The target is a FecR protein domain-containing protein from Rhodospirillaceae.

Target sequence: MRRLGFQVCAALALGLASVSGAGHAQEPPAIAGQVKTLTGSATLTRAGQSEPITAGMNLLSGDQLATAADASLGVTLRDDTTLSLGPNARLTLDSFVFDPAADKLGLAARLHRGTFAVLTGQIARLAPDRTKFTTPSANIGIRGTKFVVKVEGDE

Starting binder sequence: SNHTFVLLIRSKEKNPDKEEVFRDFAALMRFLSAEIARLEAAGVESREALRQAIEASIEWFANYTGGKRTIRAGEVTSGDVIAQ

Co-folded model of the target and the binder:
């Protein structure tokens, strides 16, 4: 009787911590995409916190990606959009929504500096007016399937 | 002021291999970076170096890909751009 009571108290303390973690957010954040390739060093910044990028890492809306001088980075979004970042590149994925059954489609990204290669995916095909790539000096409307962007940066 | 340059890519293949396209784009980005650096080191002004590097990349990329992927005429703009 006393031994069972002590184990239950200890399990409740550990269980309460686990339950609290599970009871946040009504839905987990939707995954926008995944890192597929990395050469050199690159950094992901999420909610003001930075961490090194590794292959297989998930991407969320709001993520910022940055590549070092020796780096190239390839990512694939859930709609098959493919983004490559060259050296010294910086990109923010402002939003990604891909639920074609519910007509929820959108992709917005800011290209701050560097060189980027874009292969457009299903969002651009189904809803080109809901796909936007923006630079400090331009908005890039989507009508092609493959392009390279070079952005002069002030850093 | 900042400038944005867009190079439109045409592929002759109906269903190009995505990994091959990634490699070709990486090679193009590497070529542009190296060519700009070479021209700047030779005393070419940075915006002119970029323009010359883009112009050189058209023939280079066609040769590199064996004509599978080519650069359509690019746009140089500081405003709204339509990738066509």

All structures and binding outcomes described here are computed predictions, and none has been measured.

## Mutant 1: position 7

The edit is L to P at position 7, in the binder's first strand, where leucine forms a backbone hydrogen bond with target V148. The model predicts greatly impaired binding. No reliable bound arrangement emerges, probably because proline lacks an amide hydrogen and distorts strand pairing. The starting sequence remains the working design.

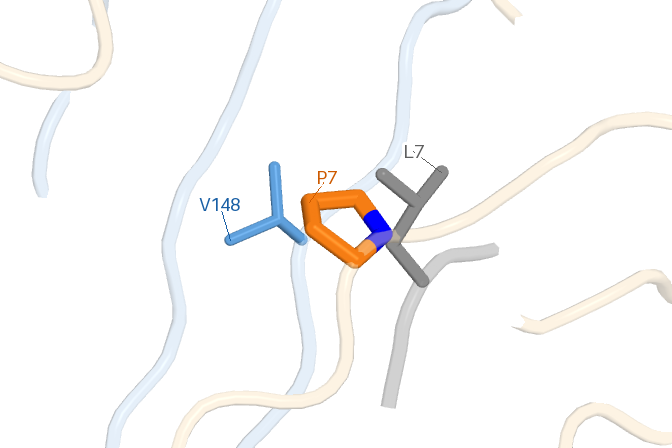
L to P at binder position 7 near target V148, with the old side chain gray, the new one orange and target residues blue. These views use one predicted model apiece and draw its polar contacts as dashes; a bond that most other predictions lack is treated as absent in the text.

## Mutant 2: position 9

I to S at position 9 replaces a first-strand residue that packs against target K146 and pairs with its backbone. For predicted binding, the edit is inconsequential. The binder shifts, pairing S9 with target V118 and L7 with target F116 instead of V148. This alternative pairing may offset the losses, and the edit is not kept.

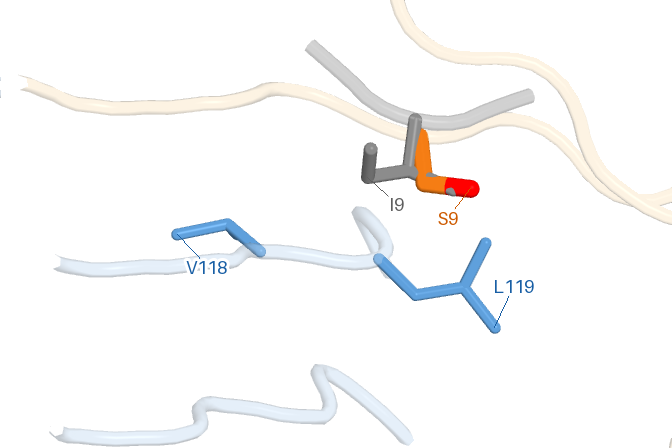
I to S at position 9, with target V118 and L119 and the old binder superimposed on the new pose.

## Mutant 3: position 78

S to L at position 78 alters a binder loop residue that grazes target S137. The edit neither helps nor hurts computed binding. Leucine finds no lasting partner, and the binder shifts, separating its I9 from target K146. The contacts do not explain why this is tolerated, and serine stays.

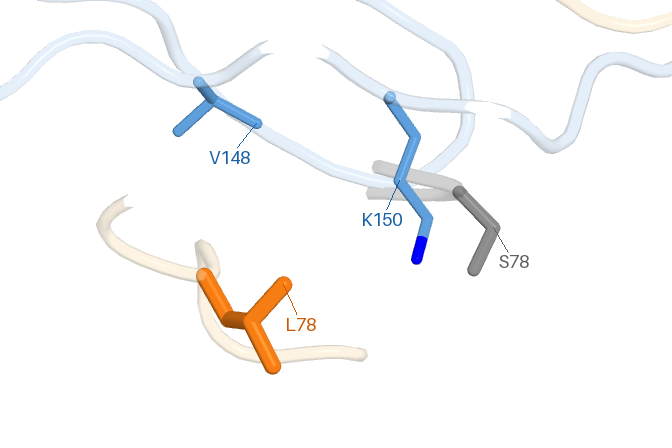
S to L at position 78, with target V148 and K150 and the old binder superimposed on the new pose.

## Mutant 4: position 6

V to M at position 6 lengthens a first-strand side chain resting on target I140 and F147. Predicted affinity holds steady. Methionine keeps F147 but leaves I140, while binder L7 gains packing against target V148, plausibly an even exchange. The working design keeps valine.

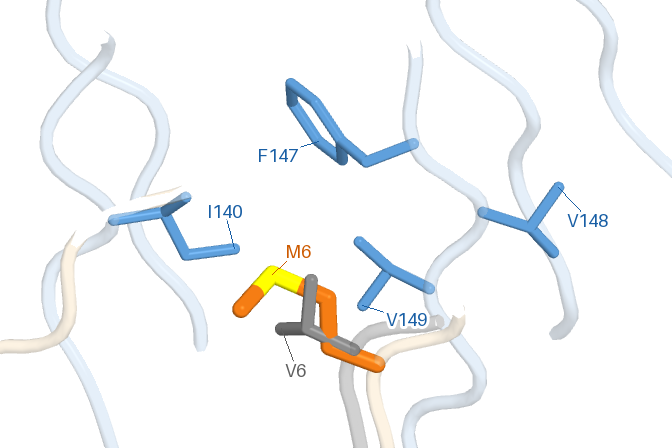
V to M at position 6, with target I140, F147, V148 and V149.

## Mutant 5: position 5

F to D at position 5 puts a charge where the binder's backbone pairs with target K150. The mutant is predicted to perform like the working design and is set aside. Aspartate preserves the pairing, suggesting that the backbone matters more here than the aromatic ring.

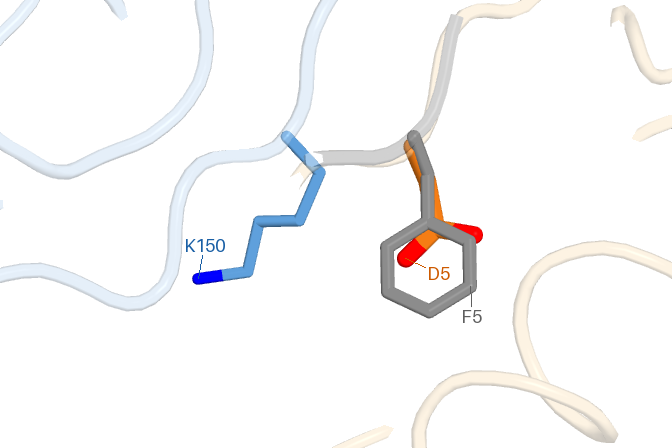
F to D at position 5, beside target K150.

## Mutant 6: position 78

S to T at position 78 adds a methyl group to the loop residue that brushes target S137. The model predicts unaltered binding. Threonine makes the same marginal contact, as might be expected of a similar side chain. Binder A83 gains packing against target F147 without evident benefit, and serine is retained.

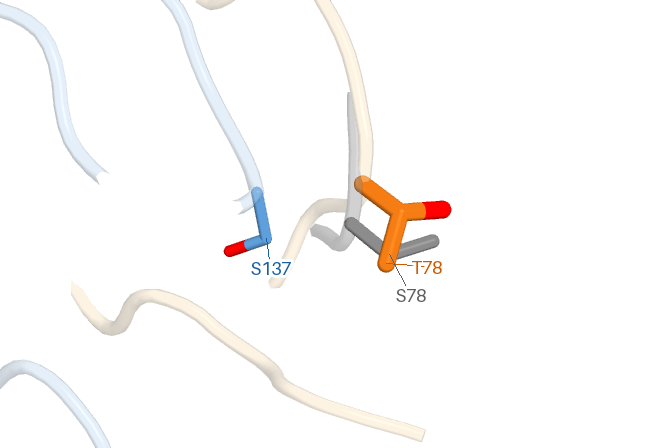
S to T at position 78, beside target S137.

## Mutant 7: position 50

L to T at position 50 replaces a residue in the binder's second helix that lies against target K150 and E152. For predicted binding, the edit is highly beneficial, and it enters the working design. Threonine keeps only the K150 contact, and binder I36 now reaches that lysine too. A smaller, polar side chain may suit this charged patch better and leave room for the neighbouring helix.

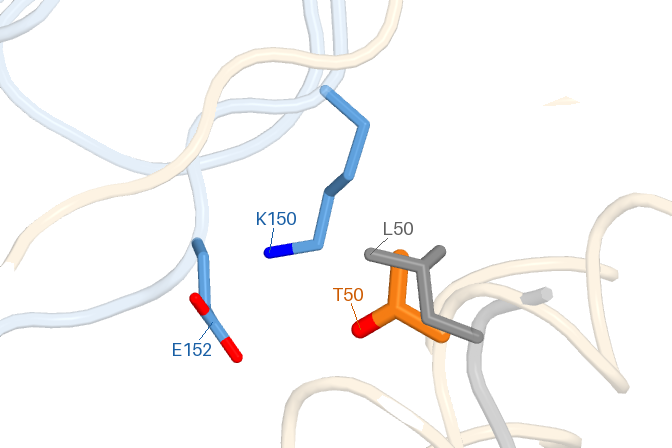
L to T at position 50, with target K150 and E152.

## Mutant 8: position 9

I to V at position 9 shortens a residue that now packs against target K146, F147 and V148 and pairs with the K146 backbone. The edit neither helps nor hurts modelled binding and is not adopted. Valine retains only the K146 bond and packing, so isoleucine's extra reach appears dispensable.

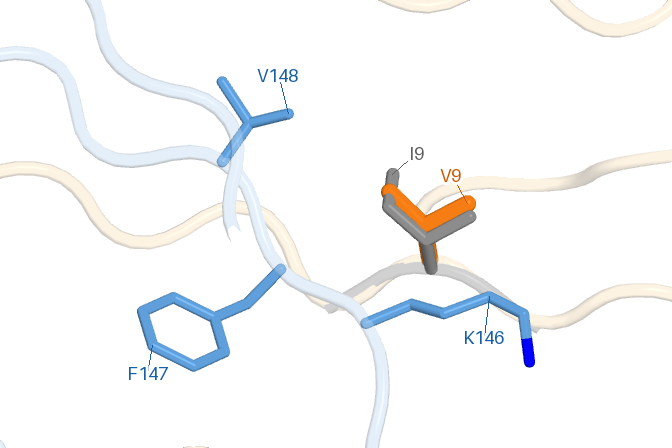
I to V at position 9, with target K146, F147 and V148.

## Mutant 9: position 25

F to P at position 25 removes a ring in the binder's first helix that rests on target A117. Predicted affinity falls sharply, so phenylalanine stays. The mutant cannot be placed on the target with confidence. Proline probably both disrupts the helix and removes packing, effects that this mutant cannot separate.

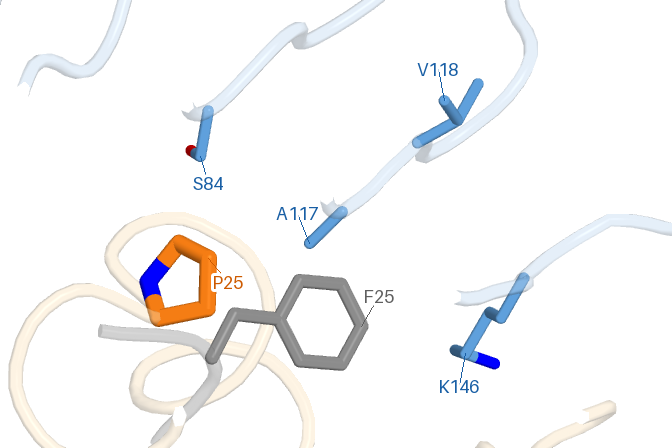
F to P at position 25, with target S84, A117, V118 and K146.

## Mutant 10: position 81

V to L at position 81 enlarges a third-strand residue that pairs with the backbone of target N139 and contacts I140. In the model, the mutant performs like the working design. Leucine preserves both interactions and adds a backbone bond to target G141, apparently too small a gain to matter. Valine is retained.

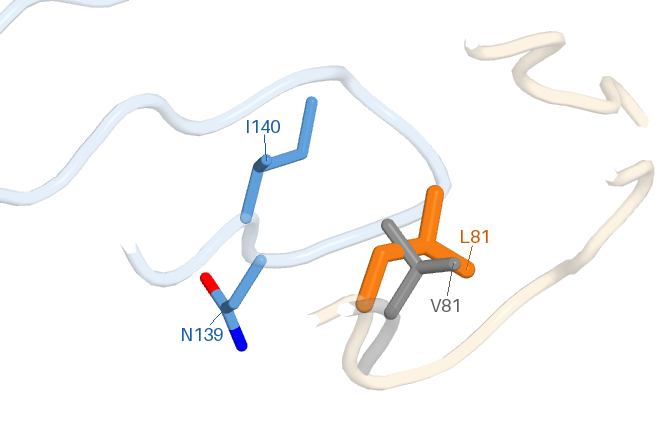
V to L at position 81, with target N139 and I140.

## Mutant 11: position 18

K to T at position 18 removes a first-helix lysine that forms a salt bridge with target D80 and hydrogen-bonds to its backbone. The model returns essentially unchanged binding, and the edit is dropped. Threonine has no persistent target contact, suggesting that lysine's interactions bring little net benefit.

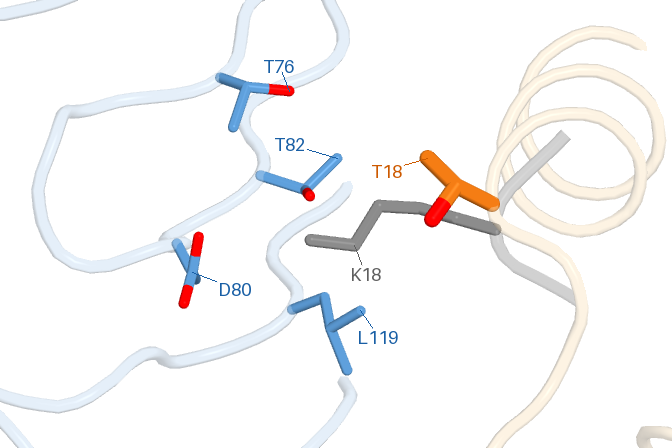
K to T at position 18, with target T76, D80, T82 and L119.

## Mutant 12: position 18

K to R at position 18 exchanges the same lysine, paired with target D80, for a longer basic residue. The edit benefits predicted binding and is carried forward. Arginine loses the salt bridge but hydrogen-bonds to the backbones of target D80 and T120 and lies against L119. Because removing the charge makes little difference, the gain plausibly reflects arginine's reach and broad hydrogen-bonding group, although packing also changes elsewhere.

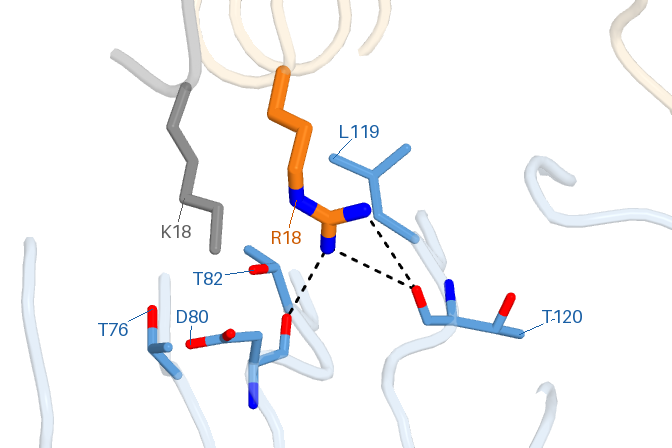
K to R at position 18, with target D80, L119 and T120.

## Mutant 13: position 76

V to L at position 76 extends a second-strand side chain that sits against target A138. The edit severely hurts computed binding and is rejected. Leucine holds no stable target contact, and binder N2 and H3 lose interactions with target S137 and E152, respectively. The site seems to suit compact, beta-branched valine, with leucine perhaps disturbing the binder's N-terminus.

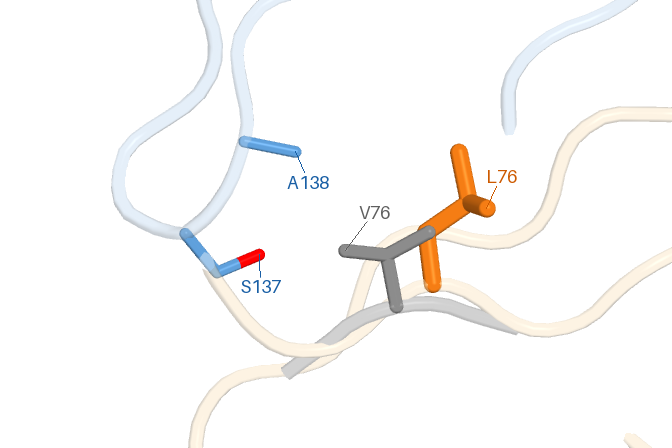
V to L at position 76, with target S137 and A138.

## Mutant 14: position 3

H to Y at position 3 changes a binder loop residue that packs against target E152 and bonds to it through the backbone. Expected affinity holds steady, and histidine stays. Tyrosine remains paired with E152 and adds a hydrogen bond to target K150, but binder F5 loses its packing against both, possibly cancelling the gain.

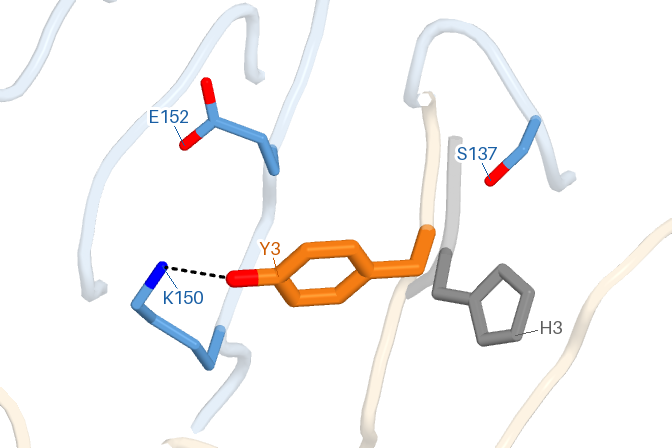
H to Y at position 3, with target S137, K150 and E152.

## Mutant 15: position 7

L to M at position 7 replaces a leucine that now both packs against target V148 and pairs with its backbone. The mutant is predicted to match the working design and is not adopted. Methionine preserves both interactions, which suggests, given the proline result, that this position chiefly needs intact strand geometry.

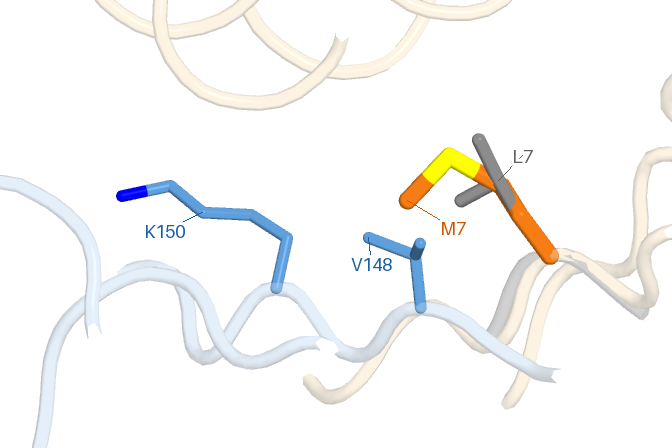
L to M at position 7, with target V148 and K150.

## Mutant 16: position 78

S to D at position 78 introduces a charge where serine, in the current working design, forms a backbone hydrogen bond with target S137. The model predicts much weaker binding, so serine remains. Aspartate only skims S137, and binder H3 loses contacts with target E152. Since leucine and threonine are tolerated, charge is a likelier cause than size, though those mutants derive from an earlier design lacking this bond.

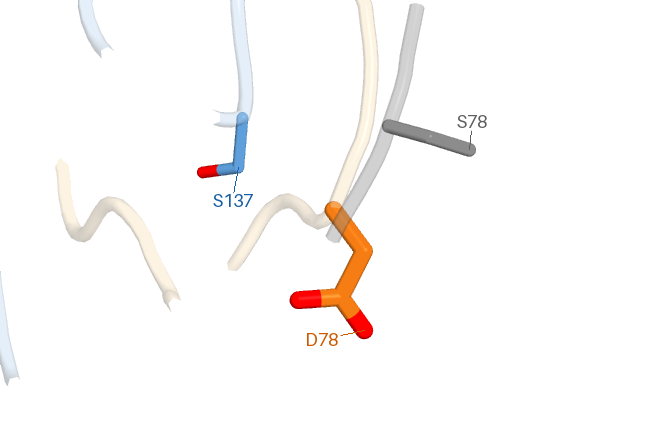
S to D at position 78, beside target S137.

## Mutant 17: position 33

S to N at position 33 lengthens a first-helix residue that scarcely reaches target P87. The edit is beneficial for modelled binding and joins the working design. Asparagine packs against target P87 and T115 and hydrogen-bonds to T115, so its amide probably spans a gap that serine cannot. Binder I36 and T50 also regain contact with target K150, which had lapsed.

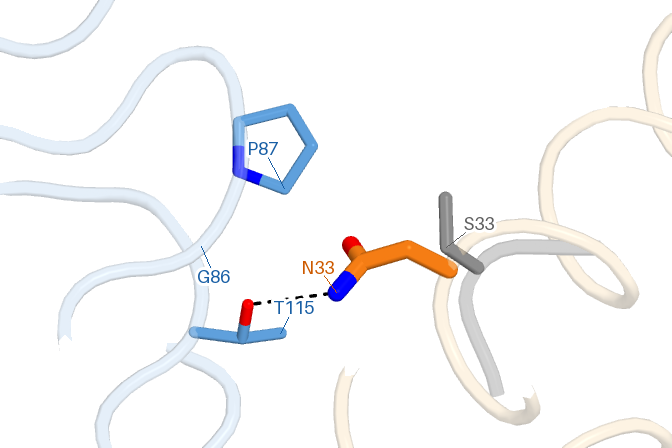
S to N at position 33, with target G86, P87 and T115.

## Mutant 18: position 22

F to M at position 22 replaces a first-helix ring that covers target K36, T37, G74 and T82. The edit neither helps nor hurts predicted binding, and phenylalanine is kept. Methionine retains T82 and picks up target L119, suggesting that a flexible hydrophobic side chain can find comparable packing.

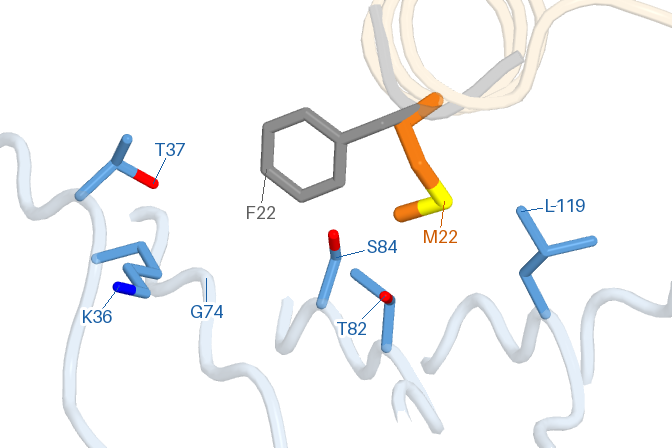
F to M at position 22, with target K36, T37, G74, T82, S84 and L119.

## The final design

The best design of the series combines L to T at position 50, K to R at position 18 and S to N at position 33. It is predicted to bind far better than the start, through a confidently modelled interface.

Final binder sequence: SNHTFVLLIRSKEKNPDREEVFRDFAALMRFLNAEIARLEAAGVESREATRQAIEASIEWFANYTGGKRTIRAGEVTSGDVIAQ

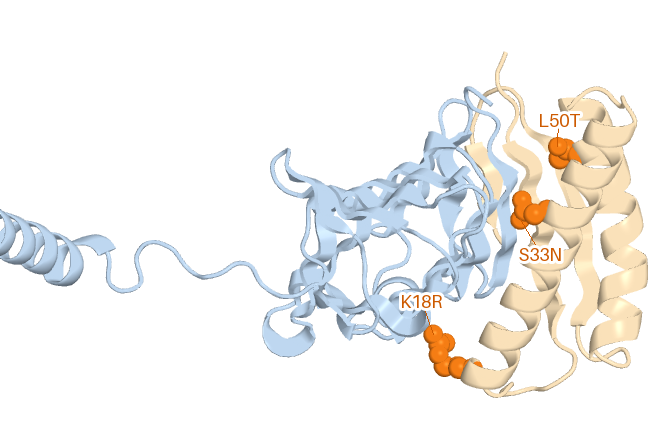
The final complex, with the target pale blue, the binder pale orange and side chains that differ from the start as orange spheres.

The predictions favor a binder anchored by backbone pairing: binder H3, F5, L7 and I9 run along target E152, K150, V148 and K146, while binder G79, V81 and A83 follow the target from S137 to G144. Side chains in these segments have some latitude, with alternative hydrophobic residues accepted at binder positions 6, 7, 9 and 81, and even aspartate at 5.

The binder's first helix supplies hydrophobic packing through V21, F22, F25 and M29, with methionine also acceptable at 22. On either side of this patch, the predictions favor polar residues long enough to hydrogen-bond to the target, namely arginine at 18 and asparagine at 33. At binder position 50, facing target K150, they strongly prefer small, polar threonine to leucine.

They disfavor proline in the paired strand at 7 or the helix at 25, leucine in place of compact valine at 76, and aspartate at 78. An added hydrogen bond does not by itself ensure better predicted binding, as binder positions 3 and 81 show.